The target is an HPr family phosphocarrier protein from the bacterium Ferrimonas aestuarii; proteins of this family relay phosphoryl groups in bacterial sugar uptake. The binder is a nanobody, a single antibody domain that reaches its target mainly through three loops, CDR1, CDR2 and CDR3. Numbering runs sequentially along each chain.

Target sequence: MSLTRRLKVVNRLGLHARAATRLAQVANSFDAEIEVSHGDQQASANSVLALLMLQTCQGEEVEVHCSGEQAEQAMDAITTLFSSRFDEED

Starting nanobody: QVQLQESGGGLVQAGGSLRLSCAASGRTRITLTMGWFRQAPGKEREFVAAINFIFERTYDADSVKGRFAISRDNAKNTVYLQMNSLKPEDTAVYYCAASELVSGVYDEERYAYWGQGTQVTVSS

In silico complex, binder last:
Amino acid sequence: MSLTRRLKVVNRLGLHARAATRLAQVANSFDAEIEVSHGDQQASANSVLALLMLQTCQGEEVEVHCSGEQAEQAMDAITTLFSSRFDEED
Amino acid sequence: QVQLQESGGGLVQAGGSLRLSCAASGRTRITLTMGWFRQAPGKEREFVAAINFIFERTYDADSVKGRFAISRDNAKNTVYLQMNSLKPEDTAVYYCAASELVSGVYDEERYAYWGQGTQVTVSS
């Protein structure tokens, strides 16, 4: 199963170290392959370093692609994480 | 693929307390949210509380807020509902439910797995 969704980065600090770490932790919870794209850059969601290299800031969008047995569950959790500002107050 | 077994129901006087337990077995790794619903005689089943395993966030219905607390024992795949200051209107069959999703925690249609229910009766 394969799913793609565009998600907006709404937390103030963007996809910085803490947010990227949280995303990778959530992604590791699923039997799914997850790729995050920003502009010409692509990253496996399981790699904090790769996610940081996307250099995504507040207000920007990323494209998230999930495939595998838990693709739907992974997309649901990642969407929730983005909309909750990676559990940041701002 | 996931089986849920409730326990801890019974008869209690108003103002009393009960703790419900829900043990999950089977492919419990696919379960991301567990919650409690209840159904009183002649009424529709309603949301009581839920806990999300990915974000470790809890949710309570307004009618039980401050009186009931949901918690999880990660090591035992068990969720608890601590019910304090019980009232006769809390009398219902309480159902444990589980979802493969983290969203939509209030919507019973999001829960794919259900226990058989446990009766809670609160006498005045």

The site lies on two helical stretches of the target and the loops beside them. One stretch supplies R22, V26 and S29, with F30 just after it. The other runs from E72 to S84 and supplies Q73, D76, A77, T80 and L81. E69, Q70 and D87 sit in loops. The surface is therefore mixed: an apolar strip around V26, A77 and L81, bordered by acidic residues.

In the starting model, all three binder loops take part. L32 in CDR1 rests against target F30. In CDR2, I54 sits against V26 while its backbone hydrogen-bonds to R22, F55 covers T80 and L81, and R57 forms a salt bridge with D87. In CDR3, E100 hydrogen-bonds to Q73, L101 lies on Q73 and D76, V102 contacts D76, A77 and T80, and S103 hydrogen-bonds to D76 through both backbone and side chain. The backbone of V102 also bonds to D76.

Structures and outcomes here all come from computation, not measurement, so read every effect on binding as a prediction. Each variant is compared with the parent, meaning the best design so far.

The first variant carries two substitutions, R29L in CDR1 and I54W in CDR2. In the parent, R29 has no steady contact with the target, while I54 sits against V26 and bonds to R22 through its backbone. The variant ranks far worse, and the parent stays. The model gives no dependable pose, so there are no new contacts to read. Tryptophan is much bulkier than isoleucine and may not fit beside V26, but the pair was tested together and neither substitution can be blamed alone.

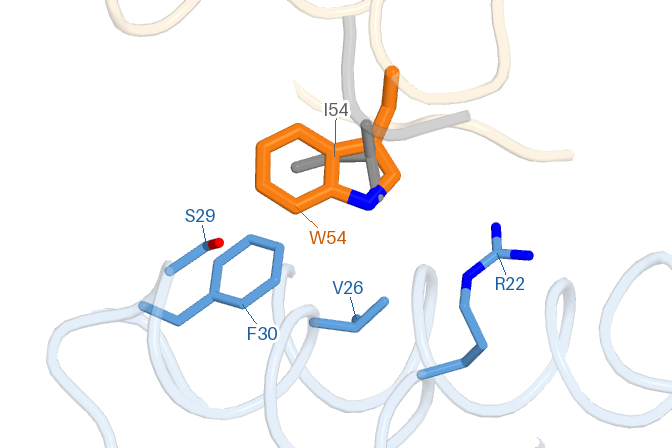
Close-up of I54W near target residues R22, V26, S29 and F30, with the old side chain gray, the new one orange and the target's residues blue. Each close-up shows one of several predicted models, with close polar atoms joined by dashes; the discussion ignores those that don't recur across predictions.

Next comes V102I in CDR3. V102 touches D76, A77 and T80, and its backbone bonds to D76. Computed binding goes down, and V102 is kept. The pose is again unreliable. Isoleucine is only slightly larger than valine, so a plausible inference is that this spot has little room to spare.

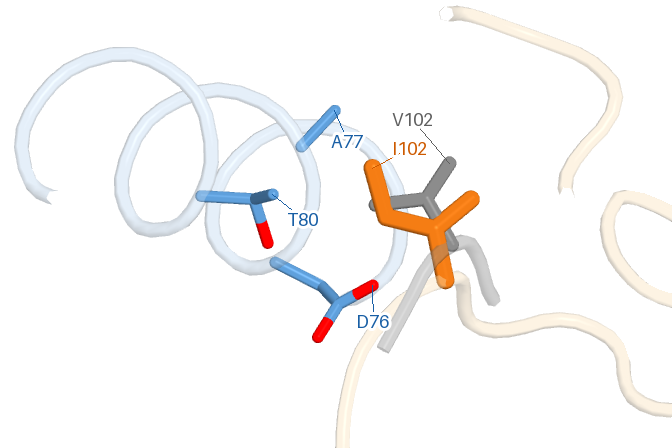
Close-up of V102I with target residues D76, A77 and T80.

R29N returns to CDR1 and replaces a long, charged side chain with a short, neutral one. The arginine had no steady contact to lose. The variant ranks level with the parent, which is retained. N29 makes no steady contact either, which fits the flat result.

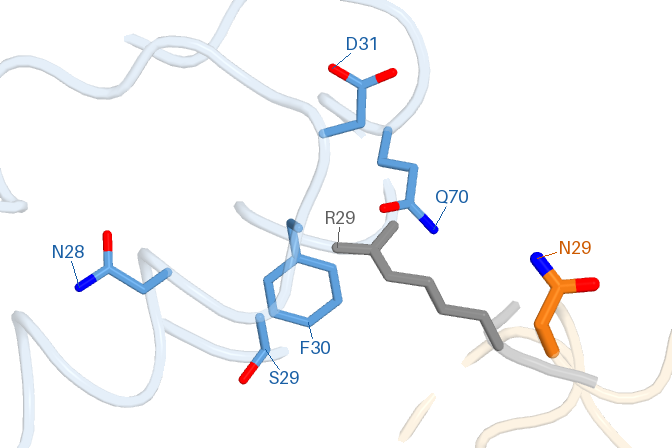
Close-up of R29N with target residues N28, S29, F30, D31 and Q70.

F55W swaps one aromatic residue for a larger one in CDR2, where F55 covers T80 and L81. The variant comes out behind in the prediction, and F55 stays. No trustworthy pose emerges, but the extra size of tryptophan may be hard to accommodate.

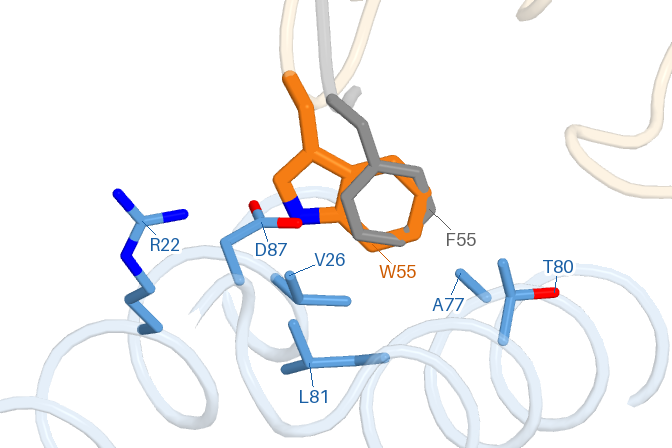
Close-up of F55W with target residues R22, V26, A77, T80, L81 and D87.

R29K keeps the positive charge at position 29 but changes the group that carries it. As before, the parent's arginine has no steady partner. The ranking barely moves, and the parent is unchanged. K29 finds no steady partner either, so there is little here for the charge to act on.

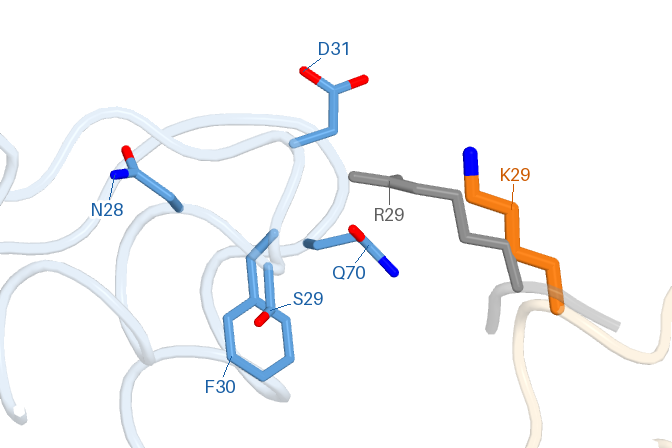
Close-up of R29K with target residues N28, S29, F30, D31 and Q70.

The next variant pairs F55Y with S103N. F55 covers T80 and L81, and S103 holds D76 with its backbone and its side chain. The modelled interaction becomes far weaker, and both substitutions are dropped. The pose is not reliable. Tyrosine brings a polar hydroxyl to an apolar contact, and asparagine is larger than serine; either could hurt, and this variant cannot separate them.

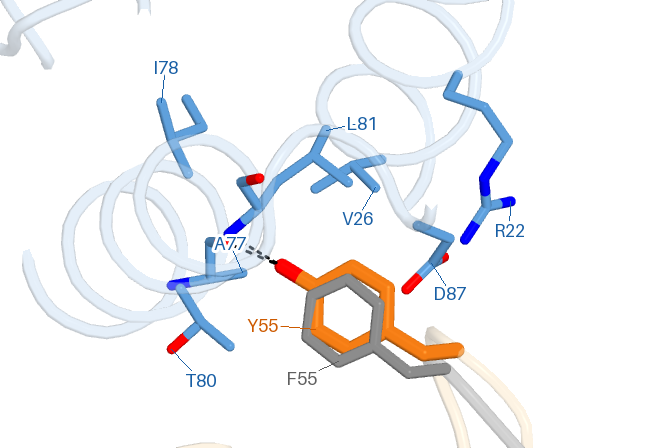
Close-up of F55Y with target residues R22, V26, A77, I78, T80, L81 and D87.

L101F replaces an aliphatic side chain in CDR3 with a larger aromatic one. L101 lies on Q73 and D76. Here the variant ranks better and becomes the new parent, so F101 is carried forward. F101 keeps both contacts and adds E72, while R110, elsewhere in CDR3, gains a salt bridge with D76. The broader contact of the larger side chain probably contributes.

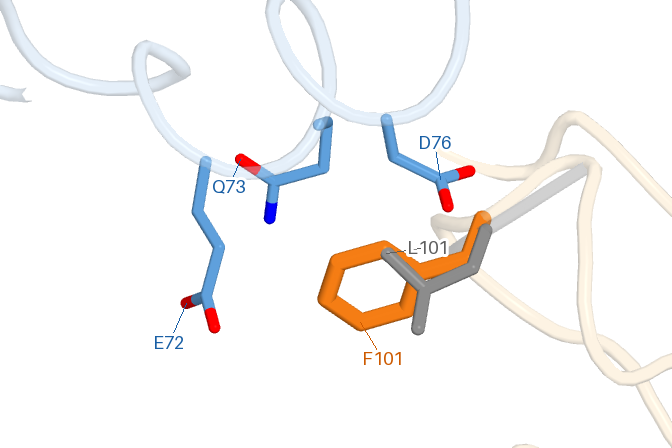
Close-up of L101F with target residues E72, Q73 and D76.

L32S, tested on that parent, exchanges a greasy CDR1 residue for a small polar one. L32 rests against target F30. Computed binding goes up, and S32 joins F101 in the parent. Yet S32 only grazes F30, so the direct contact shrinks. The listed contacts do not explain the gain.

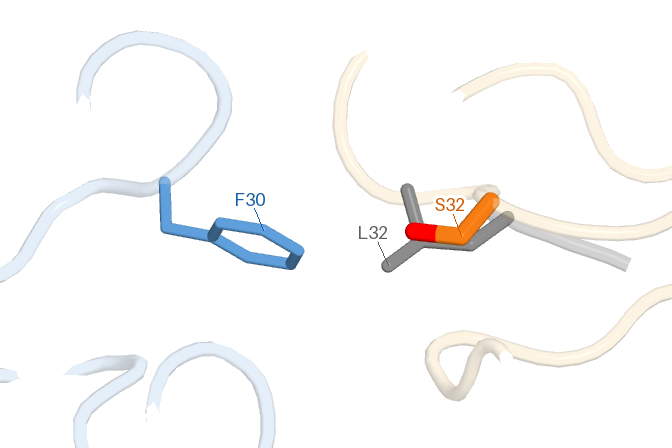
Close-up of L32S with target residue F30.

R29H now tests position 29 in the new parent, where the arginine lightly touches S29, F30, D31 and Q70 of the target. The prediction shows no real change, and R29 remains. H29 has no steady contact, so losing those light touches appears to cost little.

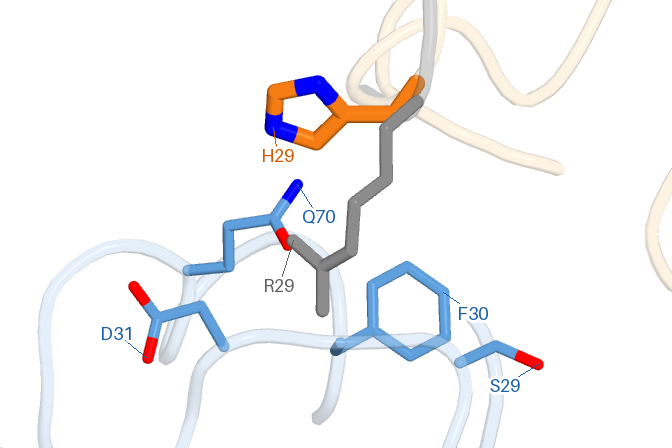
Close-up of R29H with target residues S29, F30, D31 and Q70.

F55V trims the CDR2 side chain that covers T80 and L81. The variant ranks worse, and F55 is kept. V55 reaches neither residue and only brushes R22. Contacts shift elsewhere too: R27 and R29 gain salt bridges with D31, and the backbone of I30 bonds to Q70, but V102 loses its contact with D76 and R110 its salt bridge there. Valine is probably too small to cover this patch.

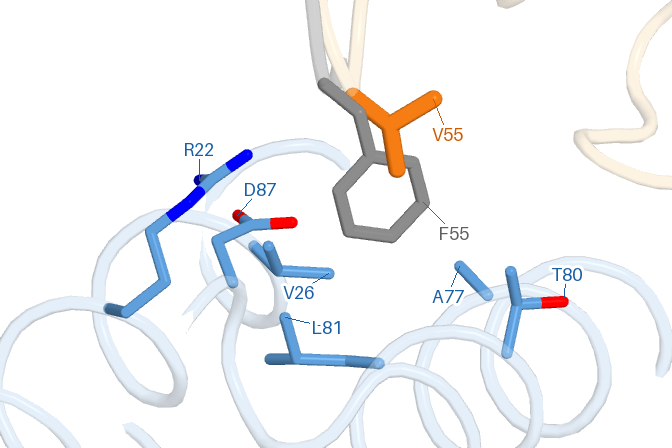
Close-up of F55V with target residues R22, V26, A77, T80, L81 and D87.

R29W places a large aromatic residue where the arginine makes only light contact with S29, F30, D31 and Q70. It finishes about even with the parent, which stands. W29 settles on nothing steady, so size alone does not create a contact here.

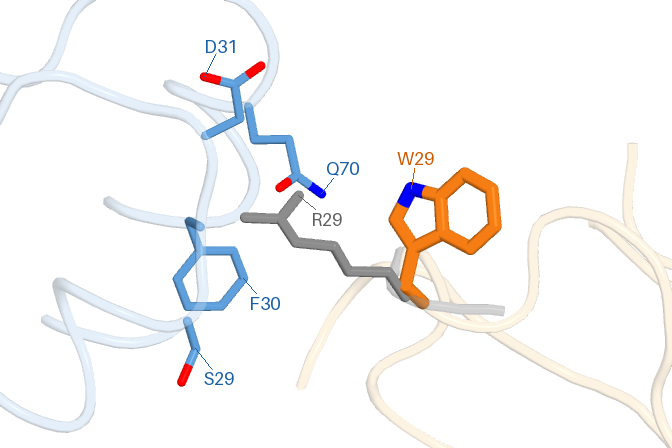
Close-up of R29W with target residues S29, F30, D31 and Q70.

The following variant combines I30R in CDR1 with I54L in CDR2. I30 only skims Q70, while I54 sits against V26 and F30. Predicted binding is about the same, and neither substitution is adopted. R30 forms salt bridges with D31 and E69 and touches Q70; L54 contacts S29 and F30 and bonds to R22 through its backbone. E100 gains a hydrogen bond to Q70, but R110 loses its salt bridge with D76. Gains and losses may cancel, though the pair hides what each substitution does.

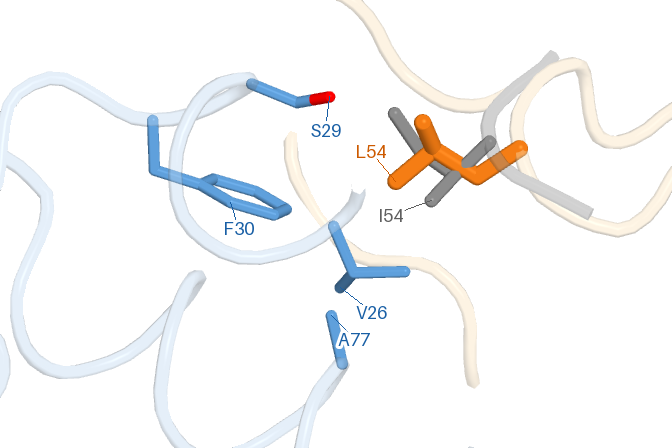
Close-up of I54L with target residues V26, S29, F30 and A77.

I30R appears again, now with F55L. In the parent, I30 still skims Q70 and F55 covers T80 and L81. Once more the variant ranks level, and the parent is unchanged. R30 makes salt bridges with D31 and E69, and I54 gains contact with S29. Against that, L55 reaches only T80, R27 loses its salt bridge with E69, and V102 loses contact with D76. Part of the new arginine's charge pairing may simply replace that of R27.

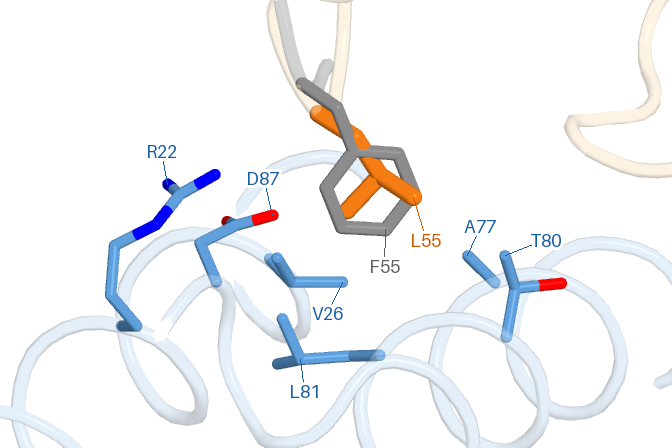
Close-up of F55L with target residues R22, V26, A77, T80, L81 and D87.

E100D shortens an acidic CDR3 side chain while keeping its charge. E100 hydrogen-bonds to Q73 and also lies against it. The variant comes out behind, and E100 is retained. D100 still touches Q73 but no longer makes the hydrogen bond, perhaps because the side chain is shorter.

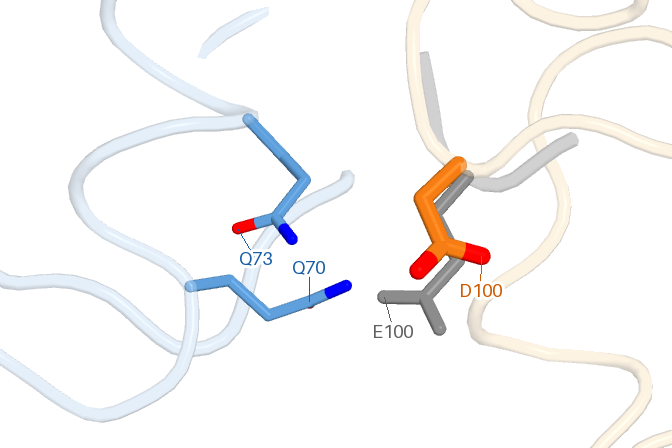
Close-up of E100D with target residues Q70 and Q73.

E100S shortens the same residue and also removes its charge, putting the same bond to Q73 at stake. The modelled interaction gets weaker, and E100 stays. S100 touches Q73 without the hydrogen bond. R27 gains a salt bridge with D31 and the I30 backbone a bond to Q70, but R110 loses D76. Both shorter replacements lose the bond to Q73, which suggests that glutamate's length matters.

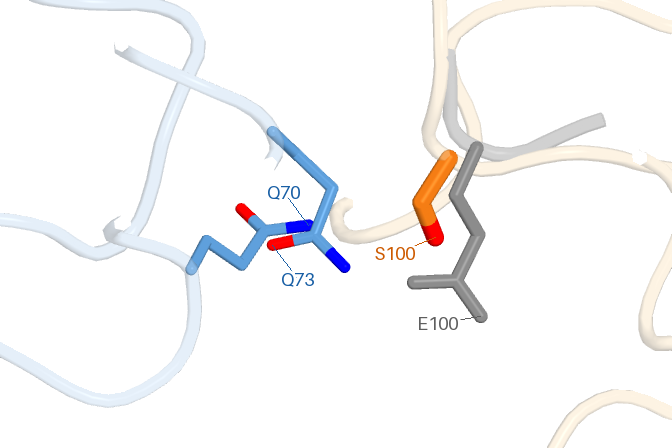
Close-up of E100S with target residues Q70 and Q73.

F55W gets a second test, now with F101 and S32 in place. F55 still covers T80 and L81. The variant ranks far worse, and the parent holds. This time a pose can be read: W55 touches V26, A77 and L81 but not T80, I54 gains S29, and V102 loses D76. More apolar contact at position 55 does not guarantee a better prediction; the larger ring may disturb its neighbors.

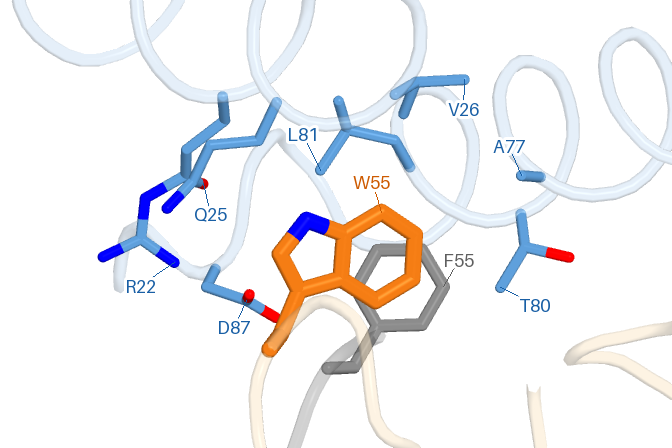
Close-up of F55W with target residues R22, Q25, V26, A77, T80, L81 and D87.

R29K is also repeated in this parent, where R29 has its light contacts with S29, F30, D31 and Q70. The result is another near tie, and R29 remains. K29 holds no steady contact, so keeping the positive charge brings no visible benefit.

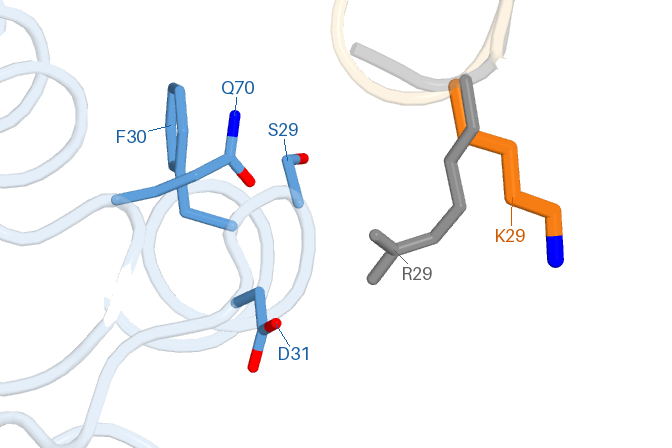
Close-up of R29K with target residues S29, F30, D31 and Q70.

Another CDR2 variant joins N52D to F55L. N52 has no steady contact with the target, and F55 covers T80 and L81. The pair comes out ahead in the prediction, so D52 and L55 are both carried forward. L55 keeps T80 and L81, its backbone bonds to R22, and I54 gains S29. D52 still touches nothing steadily. Leucine is apolar and smaller than phenylalanine, which may suit this patch, but the credit belongs to the pair.

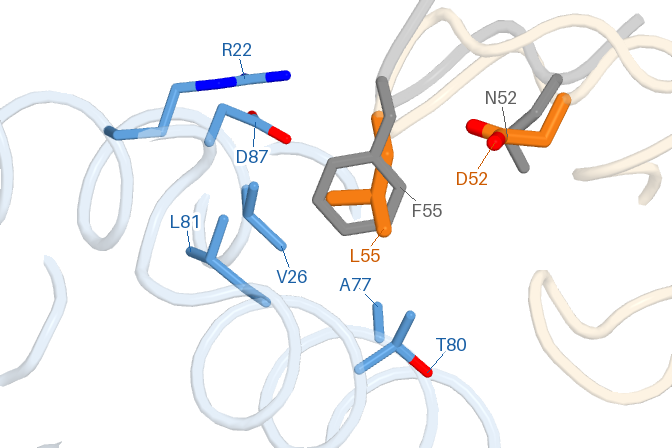
Close-up of F55L and N52D with target residues R22, V26, A77, T80, L81 and D87.

R110L removes a positive charge from CDR3, where R110 forms a salt bridge with D76. Predicted binding drops sharply, and R110 is kept. The model offers no confident placement for L110. Leucine cannot form a salt bridge with an acidic residue, a likely part of the loss.

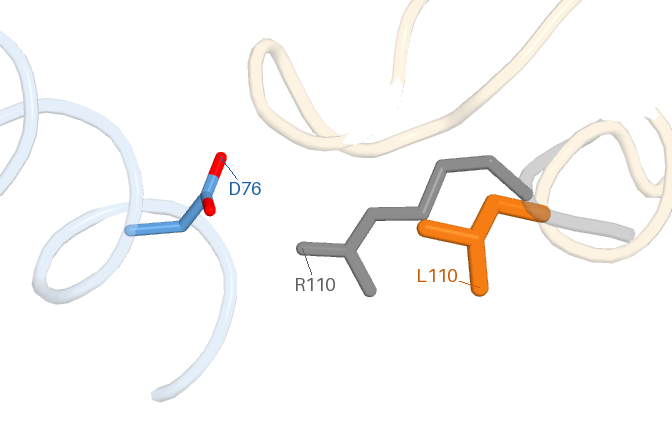
Close-up of R110L, laid onto the earlier design's pose, with target residue D76.

The overall best design therefore carries L32S, N52D, F55L and L101F. It ranks far better than the start, and its predicted interface is confident.

Final nanobody: QVQLQESGGGLVQAGGSLRLSCAASGRTRITSTMGWFRQAPGKEREFVAAIDFILERTYDADSVKGRFAISRDNAKNTVYLQMNSLKPEDTAVYYCAASEFVSGVYDEERYAYWGQGTQVTVSS

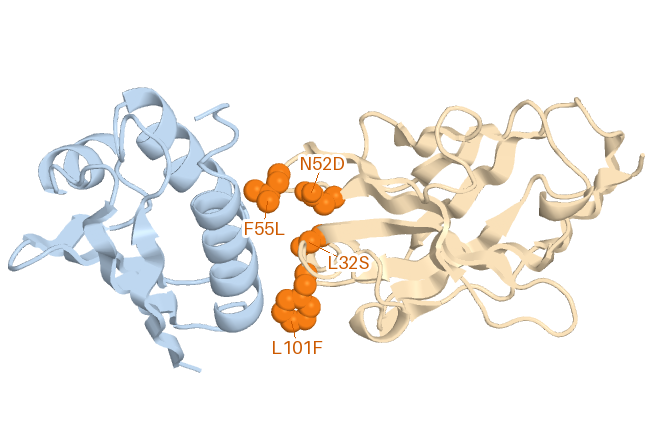
The whole final complex, with the target pale blue, the binder pale orange and the side chains that differ from the start shown as orange spheres.

What does this target want from a binder? The predictions favor a CDR3 that grips the helix around D76. Position 101 does better with a broad aromatic phenylalanine than with leucine. Position 102 favors valine over isoleucine, and position 100 favors glutamate, long enough to bond to Q73, over aspartate or serine. An arginine at 110 suits acidic D76, although one variant ranks level without that salt bridge. S103 also holds D76 and is worth keeping, though its only replacement was tested alongside F55Y.

In CDR2, position 55 wants an apolar side chain of middling size against T80 and L81. Valine and tryptophan both fall behind, while leucine does well beside N52D and only holds level beside I30R. Position 54 sits on the apolar strip near V26 and F30 and seems to want an aliphatic residue; tryptophan there is suspect, but was tried only with R29L. R57 pairs with D87 and was never varied.

CDR1 is more forgiving. Serine at 32 is preferred to leucine for reasons the contacts do not show. Position 29 tolerates asparagine, lysine, histidine and tryptophan with little change, so it offers little leverage. Arginine at 30 finds acidic partners, yet neither pair containing it improves the ranking. The predictions thus advise against oversized residues in the CDR2 contact, against shortening E100, and against counting a new salt bridge as a gain before checking what is lost elsewhere.